The target is a Cyanovirin-N domain-containing protein from the wheat pathogen Zymoseptoria tritici. Its binding site is mostly helical, with a patch of aliphatic and tyrosine side chains bordered by charged residues.

The target sequence is: MAPIFTYAVAALAFAQSAYAVVYAARCKFGNPLVQNNRITRAVCDLTNEHTTKDGSWHYVEVDNECKYLAGDNPRDQPGWAVFVKYCTYYKGVPDA

The starting design, a 78-residue minibinder, is: MKKALEFLITFLENIYEEGNVSPKEEYASGALFLAKDLGVDDPEVYRRIEEFASISPEDYASFLEEFISLLKEKIAAQ

Structure prediction before any mutation:
């Protein structure tokens, strides 16, 4: 009984740690497309507020990067869909 | 409500600074979706977004200045 529950808890913890690669997302504008820092920060903050905080969505001002954790594919992270939504509301082009 | 209005101000200020990157109808649509998604419940804000979609090009800059100022006043009143 207890070992089965222990496995389930461990499996959940292990799955959460699979988000171990740091990526950067950005919201781009213009022709040619370039990152808009103020909008990327706003979208990053909105993404962090509207996802689970497990993805570590965080704007790093020294780099002007919206950093987050994901697995092998940066766009499979659930917060990516949220970042896309808000970047699109701002009329930008999302990129990661 | 204060944070929602700040995100909307960020949008309007970016439009004001960069000029006509997209048609104003698309900007008004973006502002509407953003305000709704963030739970803005102030009817005056939605009325101004609707006006944004139909203003004349020569009034564009002054409209954005007034709308941004209105949002800042609402934040200060919080």
């Amino acid at each position: 009984m207890a070992p089965i529950f222990t496995y389930a808890v461990a499996a959940l913890a292990f799955a959460q740690s699979a988000y171990a690669v740091v990526y950067a997302a950005r919201c781009k504008f213009g022709n040619p497309l370039v990152q808009n820092n103020r909008i990327t920060r706003a979208v990053c903050d909105l993404t962090n507020e509207h996802t689970t905080k497990d993805g570590s969505w965080h704007y790093v001002e020294v780099d002007n990067e919206c950093k987050y954790l994901a697995g092998d594919n940066p766009r499979d992270q659930p917060g990516w869909a949220v970042f896309v939504k808000y970047c699109t509301y701002y009329k930008g082009v999302p990129d990661a | 409500m204060k944070k929602a209005l700040e995100f909307l101000i960020t949008f309007l200020e970016n439009i004001y600074e960069e000029g006509n990157v997209s048609p104003k109808e698309e900007y008004a649509s973006g502002a509407l979706f953003l305000a709704k998604d963030l739970g803005v419940d102030d009817p005056e804000v939605y009325r101004r977004i609707e006006e944004f979609a139909s203003i004349s090009p020569e009034d564009y800059a002054s409209f954005l200045e007034e709308f941004i100022s209105l949002l800042k006043e609402k934040i200060a009143a919080q």

The binder meets the site with its first two helices. On helix 1, F7 lies against target A42, D45 and L46, F11 rests on target Y90, and N14 hydrogen-bonds to target N36. Binder K3 pairs with target E49, and binder E13 and E17 with target R38. On helix 2, F33, L34 and L38 cover target L46, Y86, Y89 and Y90, while D37 pairs with target K85.

All structures and outcomes here are computed, and none has been confirmed by experiment. Each round edits the incumbent, the best design so far.

Round 1 makes K24→A/F33→D, which is predicted to impair binding. Binder position 24, on helix 2, has no lasting contact with the target before or after. Position 33 still touches target Y89, though a small, charged aspartate may suit that ring less than phenylalanine does. Either edit could be responsible, and the starting design remains the incumbent.

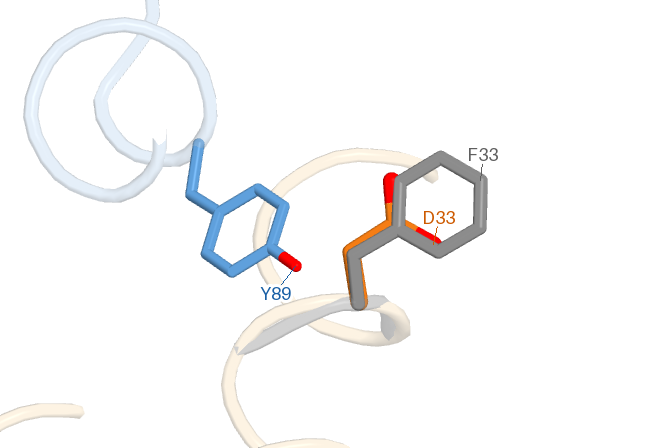
Binder F33→D beside target Y89, with the old side chain in gray, the new one in orange and target residues in blue. Dashes in these pictures mark polar contacts in a single prediction; the text counts only contacts that most of the models share.

Round 2 tries F11→V/E17→W, and the design is far less likely to bind, by the model. It cannot be placed reliably on the target, so only the old contacts offer clues. Valine lacks the ring that rested on target Y90, and tryptophan lacks the charge that paired with target R38. Neither edit is kept.

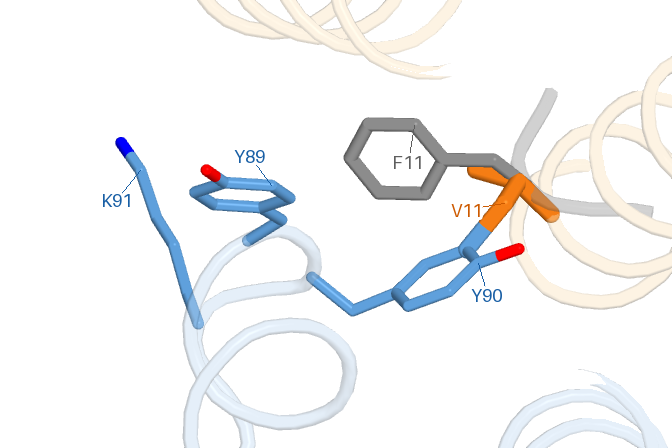
Binder F11→V with target Y89, Y90 and K91.

In round 3, F7→Y/Y60→F is predicted to improve binding. Binder Y7 preserves the packing against target A42, D45 and L46 and the backbone hydrogen bond with Y90, and now also touches and hydrogen-bonds to target E49. A hydroxyl that reaches this acid is the likely benefit, since binder position 60, on helix 4, stays off the interface, but the edits are not tested apart. Elsewhere, binder T10 meets target Y90, binder E18 and V21 meet target F29, and binder D37 loses a hydrogen bond to target Y89. This design becomes the incumbent.

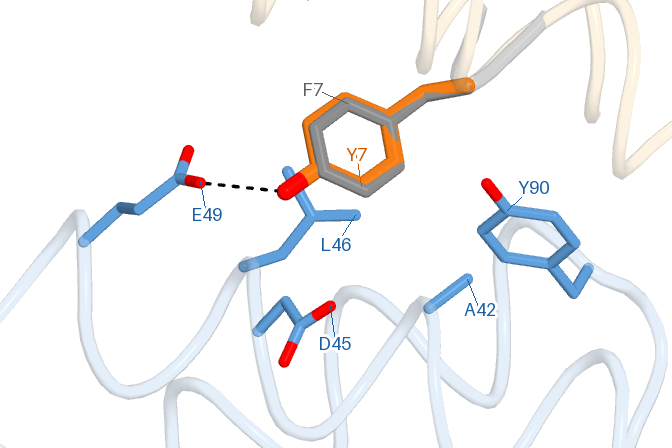
Binder F7→Y among target A42, D45, L46, E49 and Y90.

With Y7→H/T10→V in round 4, the design is predicted to bind more weakly. Binder V10 touches target R38 and Y90 just as threonine did. The smaller H7 gains a hydrogen bond to target Y90 but no longer reaches D45 or E49, which suggests that length matters here. The incumbent stays.

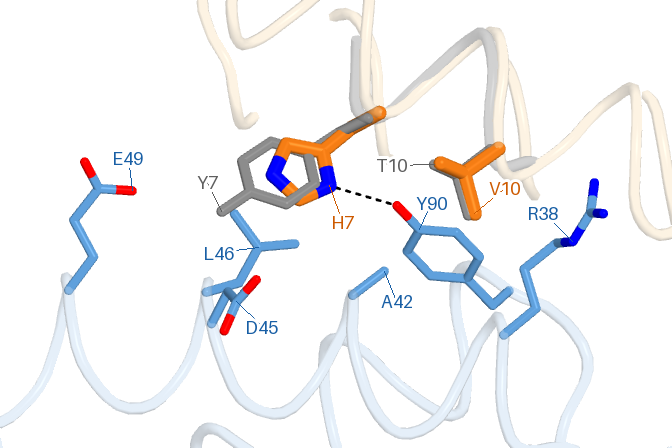
Binder Y7→H/T10→V with target R38, A42, D45, L46, E49 and Y90.

Round 5 introduces N14→L/G30→S, a pair predicted to impair binding greatly. Leucine touches target F29 and I39 but cannot replace asparagine's hydrogen bond to N36. On helix 2, S30 bonds to the backbone of target Y89 and presses on K91, while binder E26 loses its backbone hydrogen bond with K91. The new contacts apparently fail to make up for the old, and both edits are dropped.

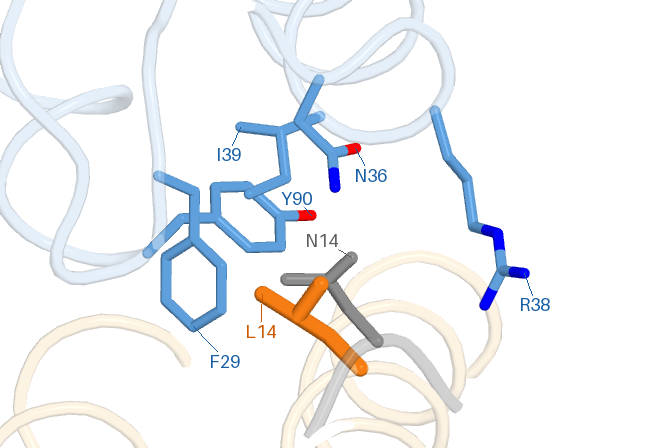
Binder N14→L with target F29, N36, R38, I39 and Y90.

Round 6 brings E13→K/F33→R, and predicted binding is much weaker. Reversing the charge at binder position 13 removes its salt bridge to target R38. Binder R33 still lies on target Y89 but puts a positive charge near K91. Both edits bring basic side chains toward basic parts of the target, so repulsion is a plausible cause. The incumbent holds.

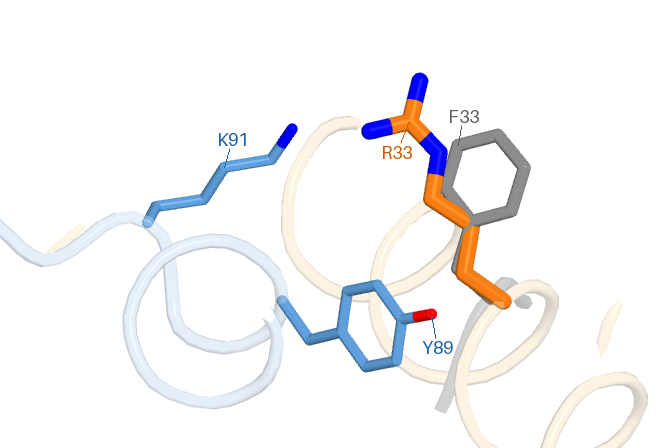
Binder F33→R near target Y89 and K91.

Y7→E/F33→I, in round 7, leaves the design far less likely to bind, by the model. No dependable arrangement of the complex emerges. Glutamate would strip the ring from target A42 and L46 and set a negative charge beside D45 and E49, while isoleucine removes the aromatic partner of target Y89. The pair is discarded.

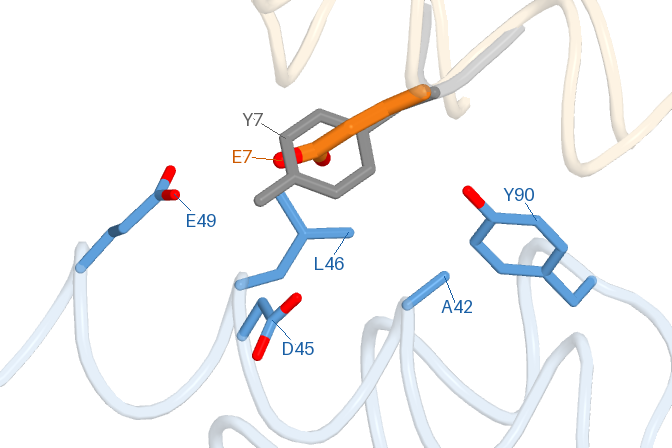
Binder Y7→E, overlaid on the incumbent's pose, with target A42, D45, L46, E49 and Y90.

Round 8 makes N14→D/D37→N, which is predicted to impair binding severely. The binder's placement becomes uncertain, although both side chains keep nearly the same shape. D14 loses the amide that could donate a hydrogen bond to target N36, and N37 loses the charge that paired with target K85. Shape alone seems insufficient, and the incumbent is unchanged.

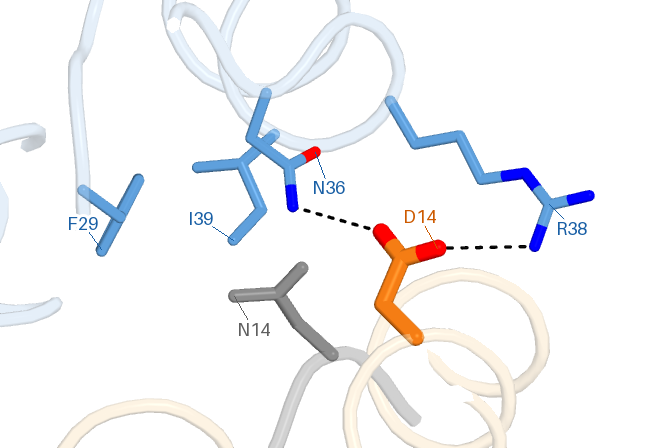
Binder N14→D with target F29, N36, R38 and I39.

In round 9, K3→H/E17→W gives a design predicted to bind more weakly. The salt bridges to target E49 and R38 disappear, and neither new residue finds a stable partner. Binder E18 and V21 also leave target F29. Charge pairs near the ends of helix 1 may help seat it, and the edits are set aside.

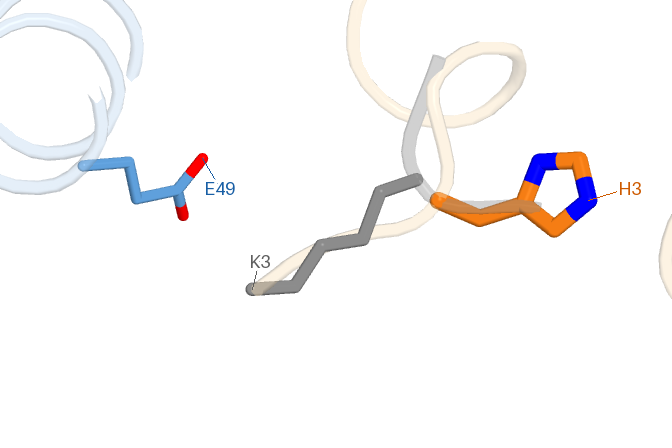
Binder K3→H beside target E49.

Round 10 tests F11→K/E26→R, and binding becomes far less likely, by the model. There is no trustworthy complex to inspect. Lysine would put a charge where the binder's phenyl ring met target Y90, and arginine would sit near the like charge of target K91. Either could be costly, and neither is carried forward.

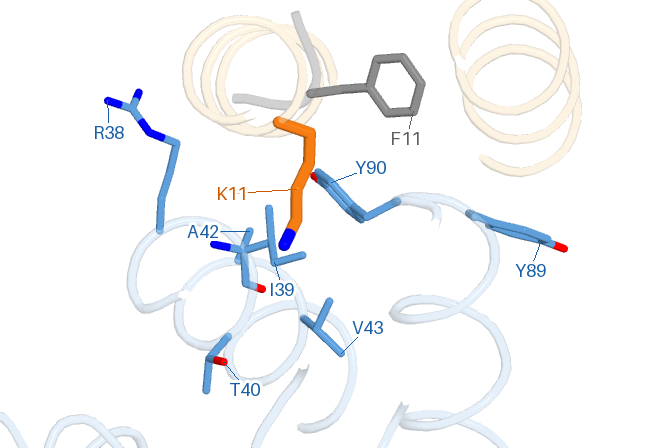
Binder F11→K, overlaid on the incumbent's pose, with target residues including I39, A42, Y89 and Y90.

With E18→K/E26→Y, round 11 yields much weaker predicted binding. Binder K18 only grazes target F29, and binder V21 loses that ring too. Y26 retains the backbone hydrogen bond with target K91 and lies against it. These modest shifts hardly explain so large a drop, though removing acids near basic target residues may contribute. The incumbent stands.

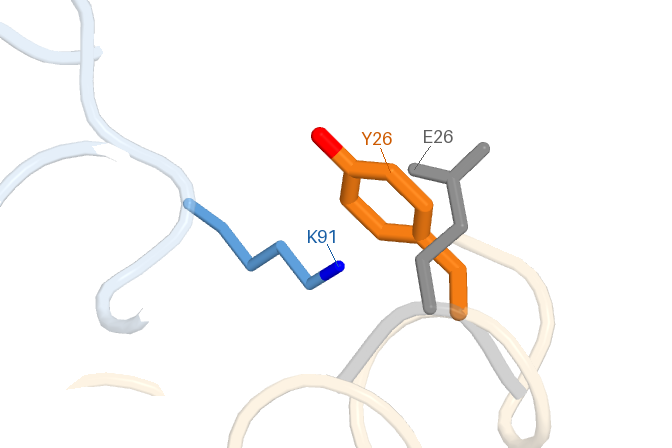
Binder E26→Y beside target K91.

Round 12 combines E26→R/D37→W, which is predicted to impair binding sharply. The model finds no convincing placement. In the incumbent, D37 forms a salt bridge with target K85 and a hydrogen bond with Y86; tryptophan replaces that carboxylate with a bulky ring. R26 again adds positive charge near target K91, so the cause may be shared. Both edits are rejected.

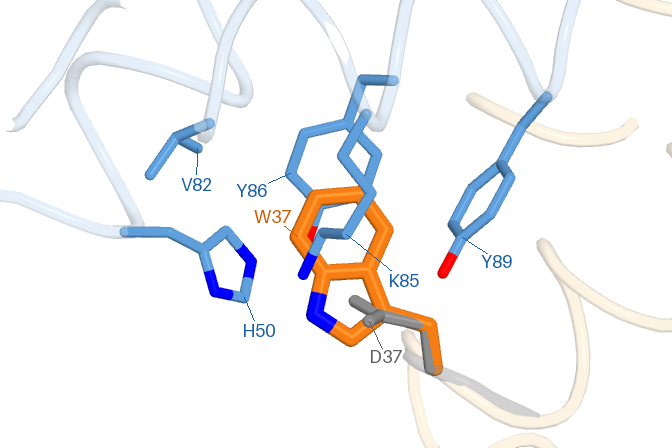
Binder D37→W, overlaid on the incumbent's pose, with target H50, V82, K85, Y86 and Y89.

In round 13, K3→N/F33→V makes the design less likely to bind, by the model. N3 gives up the salt bridge to target E49, although binder M1 now touches that residue. V33 stays on target Y89, while binder Y27 loses target K91. As in round 9, losing K3 accompanies a decline without being isolated as its cause. The incumbent remains.

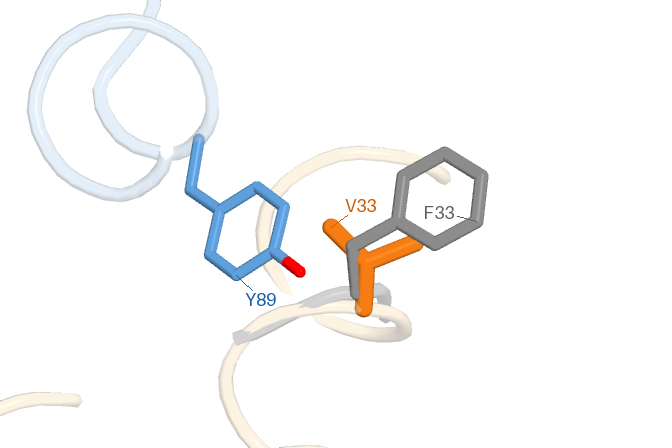
Binder F33→V beside target Y89.

Round 14 tries P23→M/E26→D, and the design is predicted to bind more tightly. Binder position 23, in a loop, has no persistent target contact as either residue. The shorter D26 keeps its negative charge but loses the backbone hydrogen bond with target K91, now only brushing it, and binder V21 leaves target F29. The contacts do not explain the gain; replacing proline might let the loop settle differently. Both edits pass into the new incumbent.

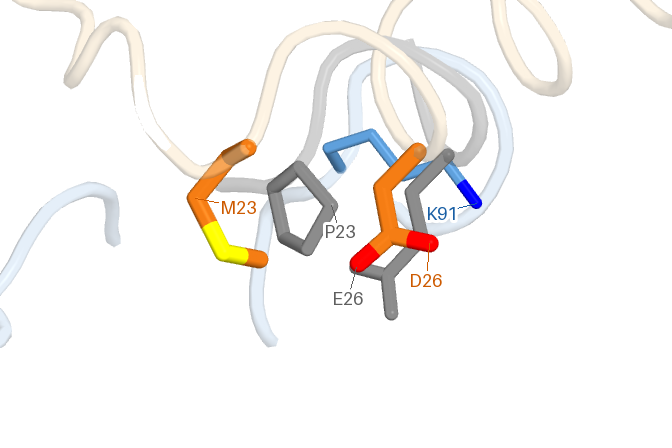
Binder P23→M/E26→D with target K91.

E17→Q/L38→K, in round 15, is predicted to impair binding greatly. The bound arrangement is unresolved. Neutral glutamine cannot maintain the salt bridge to target R38, and lysine would bring a charge to where leucine nestled against target L46 and Y86. Burying an unpaired charge is generally costly, which may apply here. Neither edit survives.

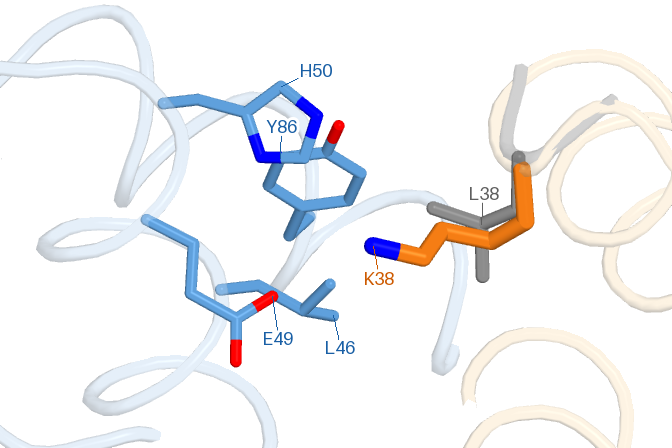
Binder L38→K, overlaid on the incumbent's pose, with target L46, E49, H50 and Y86.

Round 16 makes E17→Y/D37→F, leaving the design far less likely to bind, by the model. No reliable complex results. Aromatic rings replace the acids that paired with target R38 and K85, and extra hydrophobic surface appears a poor substitute for complementary charge. The incumbent is retained.

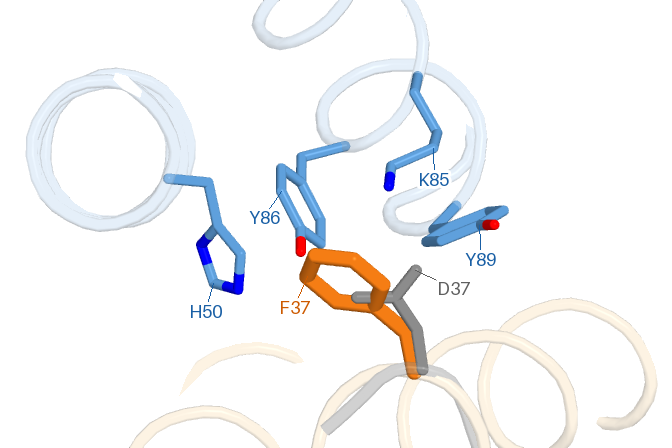
Binder D37→F, overlaid on the incumbent's pose, with target H50, K85, Y86 and Y89.

In round 17, the design with Y7→H/E13→V is predicted to bind more weakly. Histidine repeats its behavior from round 4, bonding to target Y90 while falling short of D45 and E49. Binder E13 had a backbone hydrogen bond with target R38, which V13 scarcely reaches. Both losses could matter, and the edits are dropped.

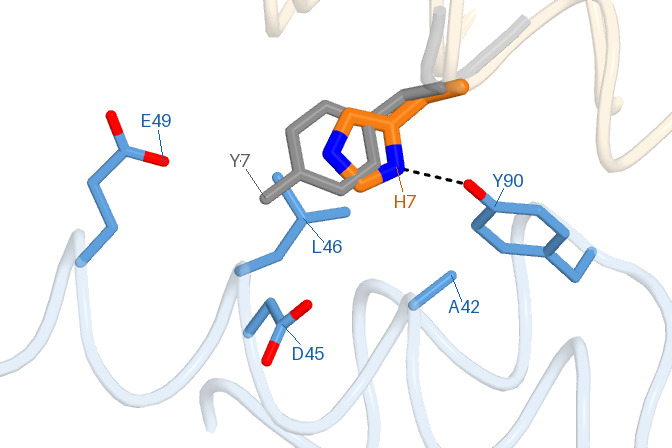
Binder Y7→H among target A42, D45, L46, E49 and Y90.

Round 18 tests E18→N/F33→D, and predicted binding is essentially unchanged. N18 stays against target F29, joined by binder N14 and I15, and D33 stays against target Y89. Either position 33 tolerates aspartate, which would implicate K24→A in round 1, or the added packing on F29 offsets a cost. The incumbent keeps its place.

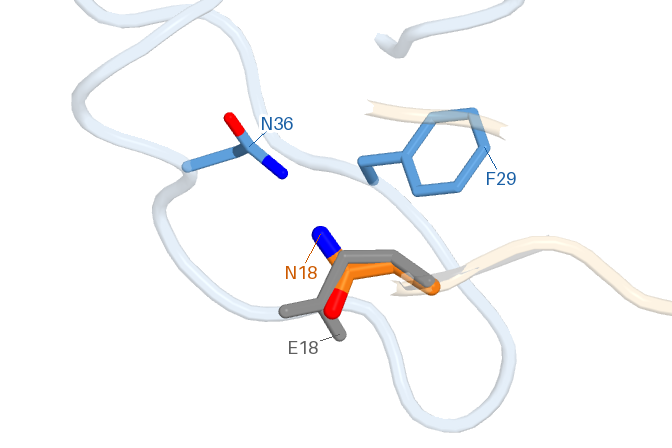
Binder E18→N with target F29 and N36.

Round 19 introduces N14→E/D37→I, which is predicted to impair binding severely. The model cannot settle the binder on the target. Glutamate is longer than asparagine and cannot donate a side-chain hydrogen bond to target N36, while isoleucine offers nothing polar to target K85 or Y86. Neither edit is adopted.

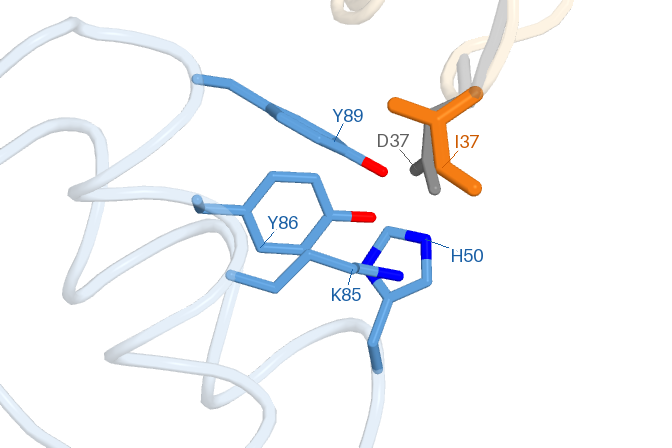
Binder D37→I, overlaid on the incumbent's pose, with target H50, K85, Y86 and Y89.

The best design is the incumbent from round 14, carrying F7→Y/P23→M/E26→D/Y60→F. It is predicted to bind much more tightly than the starting design, and its interface is modelled with confidence.

Its sequence is: MKKALEYLITFLENIYEEGNVSMKEDYASGALFLAKDLGVDDPEVYRRIEEFASISPEDFASFLEEFISLLKEKIAAQ

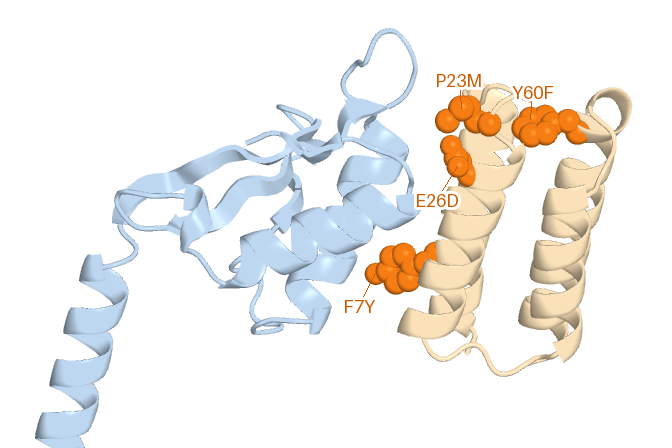
The whole final complex, with the target in pale blue, the binder in pale orange and side chains that differ from the start as orange spheres.

Against this target, the predictions favor a hydrophobic center edged with matched polar groups, although the paired edits make each position's role an inference. Binder position 7 does best with tyrosine, whose ring covers target A42 and L46 while its hydroxyl reaches E49. Binder F11, L34 and L38 supply nonpolar surface for target L46, Y86, Y89 and Y90, with L34 supported by its contacts alone.

Around that center, the predictions favor asparagine at binder position 14 for target N36 and aspartate at 37 for target K85 and Y86; every design that replaces either fares much worse. They also favor lysine at 3 opposite target E49, glutamates at 13 and 17 beside target R38, and aspartate at 26 together with methionine at 23. Position 33 appears less exacting, since several side chains maintain contact with target Y89.

The changes to avoid are positive charges near target R38 and K91, an acid or a shorter ring at binder position 7, charged residues at 11 and 38, and hydrophobic replacements for the side chains that form the bordering salt bridges and hydrogen bonds.